# Reshaping a nanobody against translation initiation factor IF-3

An aspartate, the first of an adjacent pair on a helix, gave this site on IF-3 from Actinomycetes a distinctive patch of negative charge. The rest of the site ran back along that helix and across to nearby strands and a loop.

Target sequence: MEVAPKAKPPVCKIMDYGKYRYEQDQKARAARRNQQQTVVKEQKFRPKIDDHDYETKKGNVVRFLEKGSKVKVTIMFRGREQSRPELGLNMLARLADDVADVGTVQSKPKQDGRNMTMVLGPIRKGKK

Starting nanobody: EVQLVESGGGLVQAGGSLRLSCVASGITKTRNFLAWYRQPPGNERDWVATIIGQDLVYADSVKGRFTVSRDNAKNTLYLQMNSLEPEDTATYYCWDTRNEIWGQGTLVTVSS

Here is the predicted structure of the unmutated complex.
């Protein structure tokens, strides 16, 4: 029930009664979308990733952050890895440090079943 | 070469507190890489806490009792342990995730 108080978007012109209800529904959708004006990219990792694959995916994360996108970083667990959150946390910590010049943690790591997710946001445009 | 040295362990009564330190030396960026683990006698190492960016993440067994902090100028990671229980008895290690290096550990014994 933790729905943030909504800034309601501008209301379109009012129509008849049936279309008015439809517009209310569209207004609710628009309000939710306004919370996500920034492009959000996703980059997926395994907890035990080799260095070449890591560097490739980190490169993508850096490019997204430099272009002003948020990055949803998803660790995908297999089998028993789900019961060992530190496997994902260690990877996320490495990434957060490696990209600290261009991004910052906006949503801390949270695990939901097979996935652990962290959100990185950009710090500055064009900073190198 | 990166080296990690833990200190601050000892014998403490249940309900007591200890503060552990982990000093990192060598050329390293340690502000986002260090974690605390512990190894109870006769058991495997268990994860305790990790710093990720500005955020702190704890194992459920220590939430509310343990606090991690760091001093980047000193390359030091701290673990403040309060309300200690006999089950917290273990050798405590810091772990450098980037270099995959363990420290030598510091023994904490919590007596009843």
């Amino acid at each position: 029930m933790e729905v943030a108080p909504k800034a309601k978007p501008p209301v379109c012109k009012i129509m008849d009664y049936g279309k008015y209800r439809y517009e209310q529904d569209q207004k609710a959708r628009a309000a939710r979308r306004n919370q996500q004006q920034t492009v959000v990219k996703e980059q997926k990792f395994r907890p035990k990733i080799d260095d070449h694959d890591y560097e490739t995916k980190k490169g993508n994360v850096v490019r997204f952050l430099e272009k002003g996108s948020k990055v949803k970083v998803t660790i995908m667990f297999r089998g028993r890895e789900q019961s060992r959150p530190e496997l994902g946390l260690n990877m996320l910590a490495r990434l957060a440090d490696d990209v600290a010049d261009v991004g910052t943690v906006q949503s801390k790591p949270k695990q939901d079943g097979r996935n652990m997710t962290m959100v990185l946001g950009p710090i500055r445009k064009g900073k190198k | 070469e990166v080296q990690l040295v833990e200190s601050g362990g000892g014998l403490v009564q249940a309900g007591g507190s200890l503060r552990l330190s982990c000093v990192a030396s060598g050329i390293t960026k340690t502000r986002n890489f260090l974690a605390w683990y512990r190894q109870p006698p006769g058991n495997e190492r268990d994860w305790v806490a990790t710093i990720i960016g500005q955020d702190l993440v704890y194992a459920d067994s220590v939430k509310g009792r343990f606090t991690v902090s760091r001093d980047n100028a000193k390359n030091t990671l701290y673990l403040q342990m309060n309300s200690l229980e006999p089950e917290d008895t273990a050798t405590y290690y810091c772990w450098d995730t980037r270099n995959e290096i363990w420290g030598q550990g510091t023994l904490v014994t919590v007596s009843s």

Every structure and outcome described here was computed, with no affinity measurement behind it. Residues are numbered sequentially along each chain, not by an antibody scheme.

In the starting model, the binder's Arg31 and Arg98 formed salt bridges with that aspartate, Asp97, and Phe33 rested against it. The binder's Trp47, Ile52 and Val57 gathered around the target's Leu89. Each variant was compared with the baseline, meaning the best design up to that point.

## T50W

The swap T50W in CDR2 came out behind in the prediction. Thr50 had only grazed the target's Asn90 and Ala93, whereas tryptophan pressed against both and against Leu89. The added contacts did not explain the loss, though the large ring may have been awkward to accommodate. Thr50 stayed.

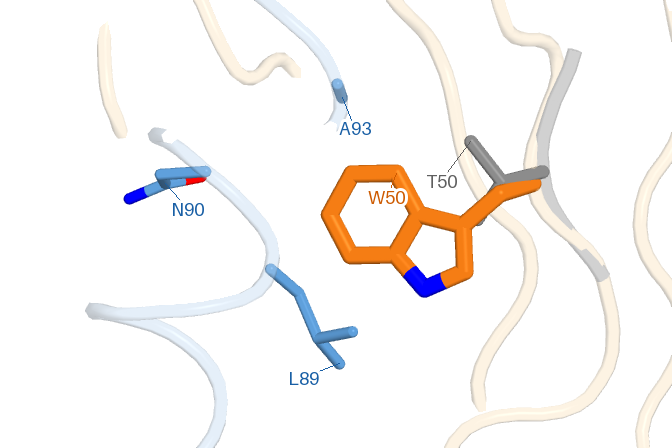
T50W beside the target's Leu89, Asn90 and Ala93 (blue), with the old side chain gray, the new one orange and the old binder laid onto the new pose. Dashes in these pictures mark polar contacts in a single prediction; the description keeps to bonds found in a majority of the models.

## T97I

With T97I in CDR3, predicted affinity was higher, and this variant became the baseline. Threonine had scarcely reached the target's Asn90, but isoleucine settled against Asn90 and Ala93. It keeps threonine's branched shape while adding nonpolar reach, which probably suited this face of the helix.

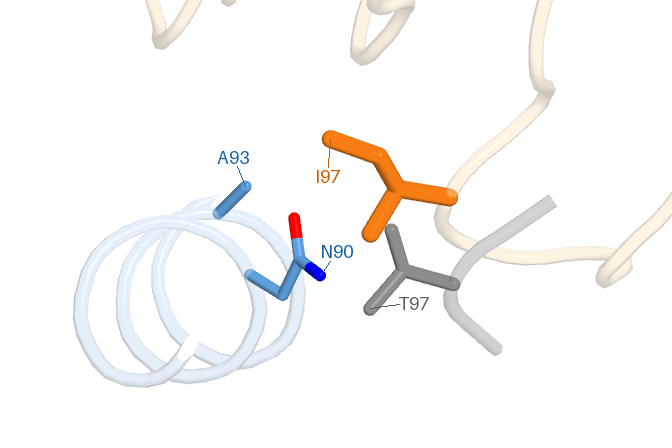
T97I with the target's Asn90 and Ala93.

## R98Q

R98Q, also in CDR3, scored below the baseline. Arg98 had lain against the target's Asp97 and formed salt bridges with both Asp97 and Asp98. Glutamine offered only a hydrogen bond to Asp98, suggesting that a neutral amide could not replace a positive charge beside the acidic pair.

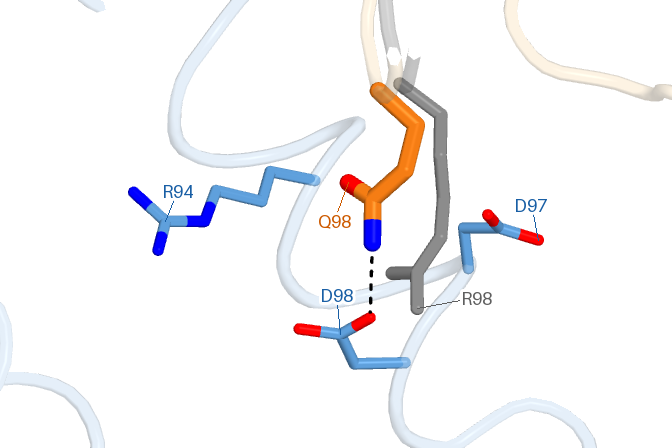
R98Q with the target's Arg94, Asp97 and Asp98.

## T50V

The T50V variant was a poorer predicted binder. In the baseline, Thr50 now sat against the target's Leu89, while valine only brushed Leu89 and Ala93. The pose shifted, separating the binder's Phe33 from Ala93 and Ala96, and its Val57 from Leu89. Since valine is about threonine's size, the hydroxyl may have helped seat the binder.

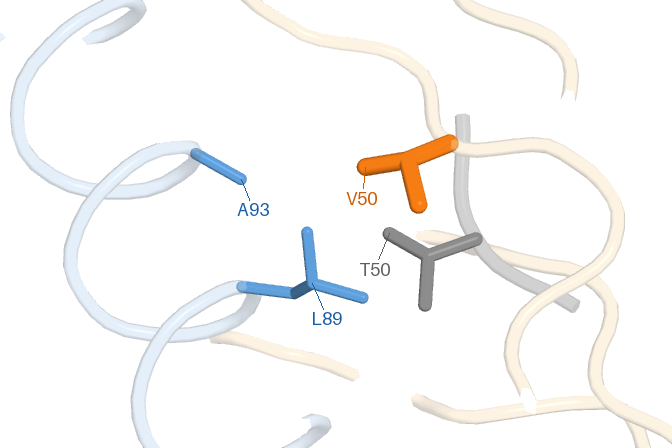
T50V with the target's Leu89 and Ala93.

## F33Y

F33Y in CDR1 left the prediction about level, so Phe33 was retained. Both rings covered the target's Ala93, Ala96 and Asp97, and tyrosine's hydroxyl apparently added little.

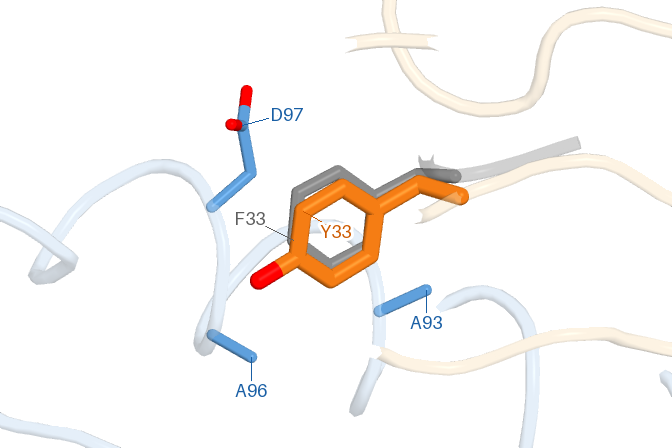
F33Y with the target's Ala93, Ala96 and Asp97.

## R31S

The CDR1 swap R31S was expected to hurt binding. In this baseline, Arg31 leaned on the target's Ala100 and paired with Asp101, whereas serine made no lasting contact. The binder's Val57 gained a contact with the target's Pro109, but that seemingly could not offset the loss of a long, positive side chain near an acidic surface.

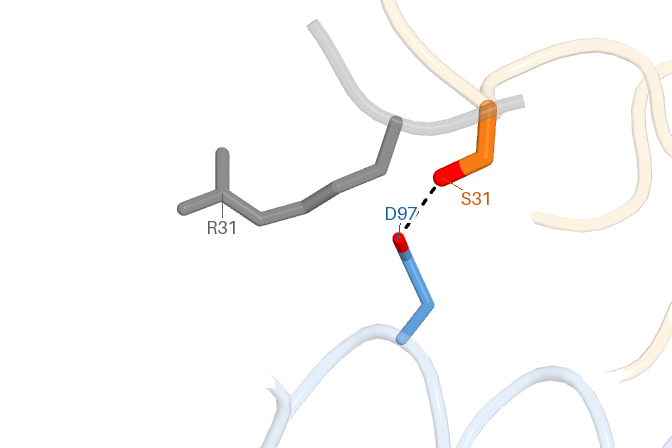
R31S with the target's Asp97, the old binder laid onto the new pose.

## D55W

D55W in CDR2 came out ahead in the prediction and was carried forward. Asp55 had met only the target's Lys108, but tryptophan spread across Val105, Ser107, Lys108 and Pro109. An aspartate beside a lysine looks attractive, yet no salt bridge had been modelled there. Covering the loop with a broad ring was probably worth more.

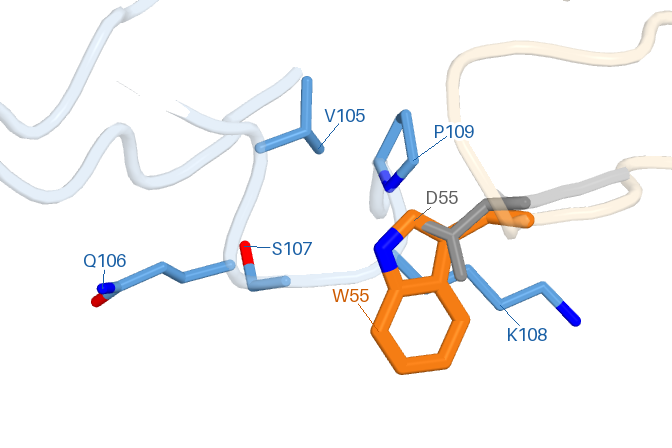
D55W with the target's Val105 through Pro109.

## R98W

With R98W, predicted affinity was far lower. The binder's salt bridges to Asp97 and Asp98 vanished, and tryptophan hardly reached either residue. Its Thr50 and Ile52 also lost contact with the target's Leu89 and Met118, respectively. Arg98 had sat near the like charge of the target's Arg94, but both replacements suggested that attraction to the aspartates outweighed any repulsion.

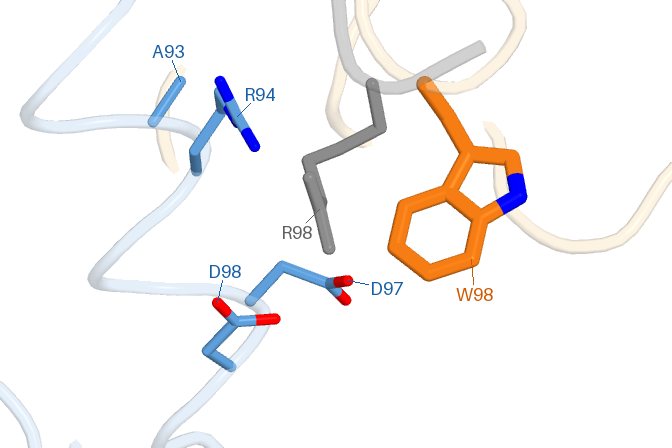
R98W with the target's Ala93, Arg94, Asp97 and Asp98.

## T30G and I52F

Together, T30G in CDR1 and I52F in CDR2 made a better predicted binder, and both entered the baseline. Gly30 gave up threonine's faint contact with the target's Asp97. Phe52 kept isoleucine's contacts with the target's Leu92, Ala93, Pro109 and Met118, and added Leu89 and Val105. Fuller coverage of this hydrophobic patch was a plausible cause, but neither swap was tested alone.

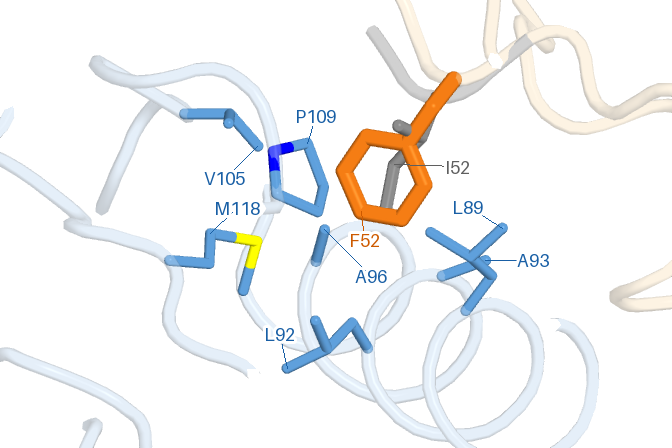
I52F with the target's Leu89, Leu92, Ala93, Ala96, Val105, Pro109 and Met118.

## G53L

G53L in CDR2 scored above the baseline and replaced it. Glycine had made no stable contact, while leucine reached the target's Val105, and the binder's Arg98 came to rest against Arg94. In exchange, the binder's Phe52, Trp55 and Ile97 lost contact with Leu89, Gln106 and Ala93, respectively. Burying more of the nonpolar Val105 may have outweighed those losses.

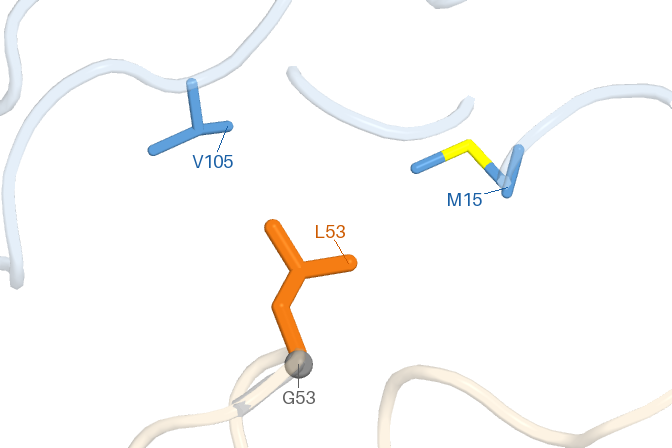
G53L with the target's Met15 and Val105, the old binder laid onto the new pose.

## G30W and W55Q

The variant combining G30W and W55Q came out behind in the prediction. Binder position 30 had no settled contact before or after. Gln55 stayed against the target's Lys108 and hydrogen-bonded to the Pro109 backbone, but gave up Val105 and Ser107.

Elsewhere, the binder's Trp47 left Leu89, its Phe52 left Val105, and its Leu56 lost a backbone hydrogen bond to Lys108. The contacts pointed toward the missing ring at position 55, although the paired swaps left the cause open.

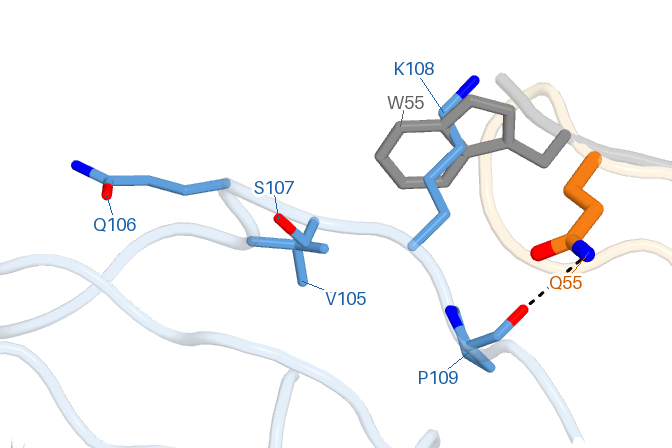
W55Q with the target's Val105 through Pro109.

## W55Y

W55Y scored about even with the baseline, which kept Trp55. Tyrosine no longer reached the target's Val105 but still lay along Ser107 and Lys108. A smaller aromatic ring thus appeared sufficient for this loop.

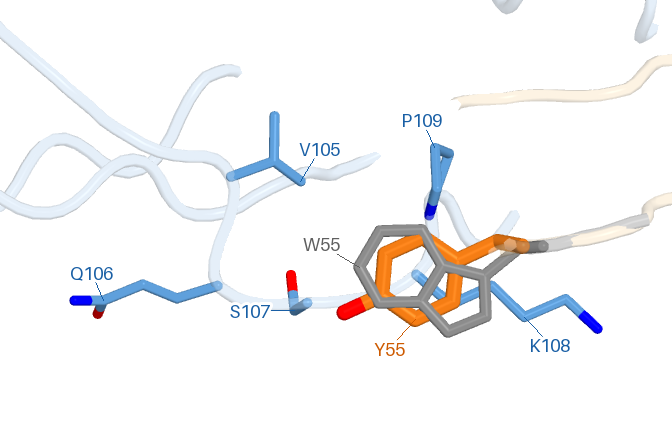
W55Y with the target's Val105 through Pro109.

## V57I

Predicted affinity was essentially unchanged by V57I in CDR2, and Val57 stayed. Isoleucine preserved the contact with the target's Leu89 and extended to Lys108 and Pro109. Touching more residues did not by itself improve the design.

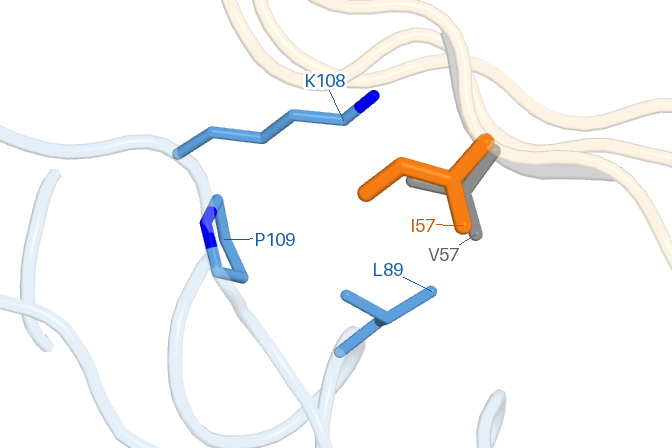
V57I with the target's Leu89, Lys108 and Pro109.

## F33H

F33H gave a poorer predicted binder. Where phenylalanine had covered the target's Ala93, Ala96 and Asp97, histidine rested on Ala93 and hydrogen-bonded to Asp97. The binder's Arg98 also lost its salt bridge to Asp97 and its contact with Arg94. The smaller, more polar ring probably covered the alanines less well and may have disturbed the neighboring charge pair.

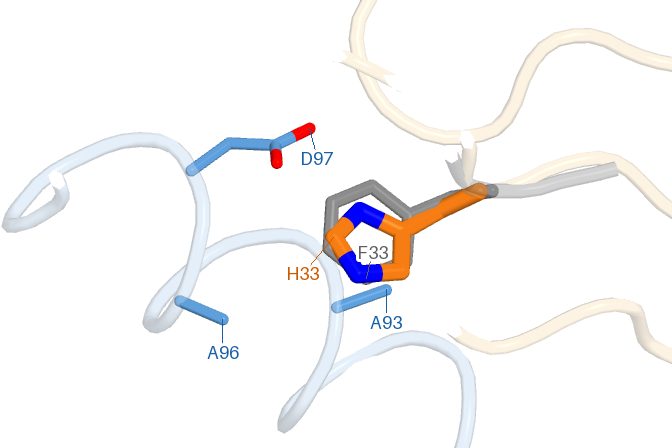
F33H with the target's Ala93, Ala96 and Asp97.

## G30F

The CDR1 swap G30F was expected neither to help nor to hurt, so Gly30 remained. Neither residue held a consistent contact with the target, which probably left the ring little to contribute. The binder's Arg98 lost its contact with the target's Arg94 at no evident cost.

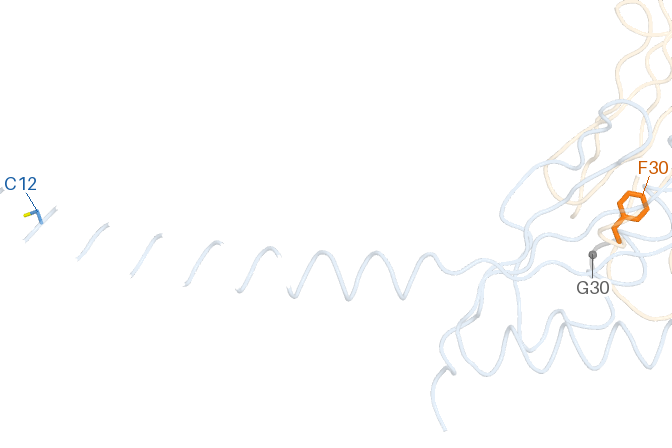
G30F with the target's Cys12.

## F33A

F33A scored far below the baseline. In place of a ring spanning the target's Ala93, Ala96 and Asp97, alanine only skimmed Ala93, and the pose moved. The binder's Phe52 parted from Val105, its Arg98 parted from Arg94, and its Leu56 lost the backbone hydrogen bond to Lys108. Such scattered losses suggested that the ring helped position the whole binder.

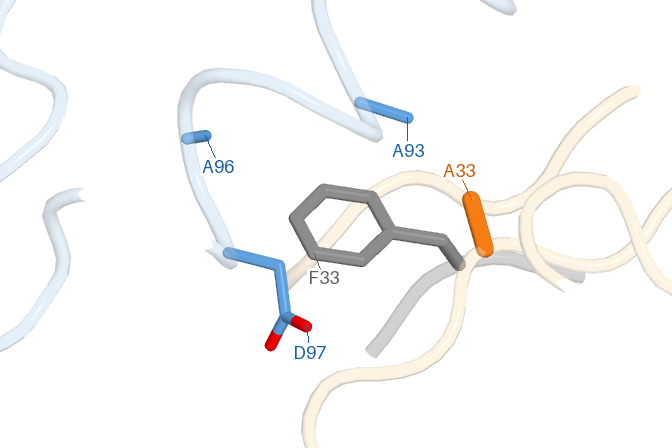
F33A with the target's Ala93, Ala96 and Asp97.

## The resulting design: T30G, I52F, G53L, D55W and T97I

The best design overall carried these five swaps. It was a far better predicted binder than the starting nanobody, and its interface was modelled with confidence.

Final sequence: EVQLVESGGGLVQAGGSLRLSCVASGITKGRNFLAWYRQPPGNERDWVATIFLQWLVYADSVKGRFTVSRDNAKNTLYLQMNSLEPEDTATYYCWDIRNEIWGQGTLVTVSS

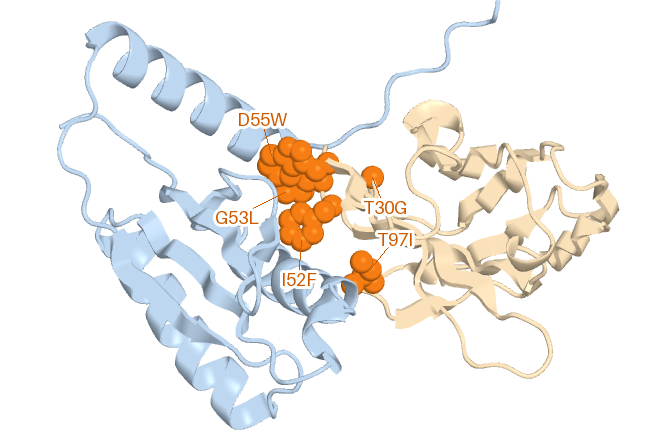
The whole final complex, with the target pale blue, the binder pale orange and the side chains that differ from the start as orange spheres.

## What this target wants from a binder

Near the target's aspartates, the predictions favored long, positive side chains: Arg98 for Asp97 and Asp98, and Arg31 nearby. Over the target's Ala93 and Ala96, they favored phenylalanine or tyrosine at binder position 33. Farther back along the helix, the binder's Ile97 suited Asn90. Its Trp95 also lay against Asn90, and its Trp47 covered Pro85, Glu86 and Leu89, though neither tryptophan was varied.

In CDR2, the predictions favored nonpolar bulk directed at the target's strands and loop: leucine at position 53 for Val105, and tryptophan or tyrosine at 55 for Ser107 and Lys108. The binder's Phe52, introduced alongside Gly30, occupied the hydrophobic patch around Leu92 and Met118. Position 57 accepted valine or isoleucine, and position 30 accepted glycine or phenylalanine.

The predictions argued against trading either arginine for a neutral residue, replacing Phe33 with histidine or alanine, or exchanging Thr50 for valine or tryptophan. New hydrogen bonds did not rescue variants that gave up salt bridges or broad aromatic contact.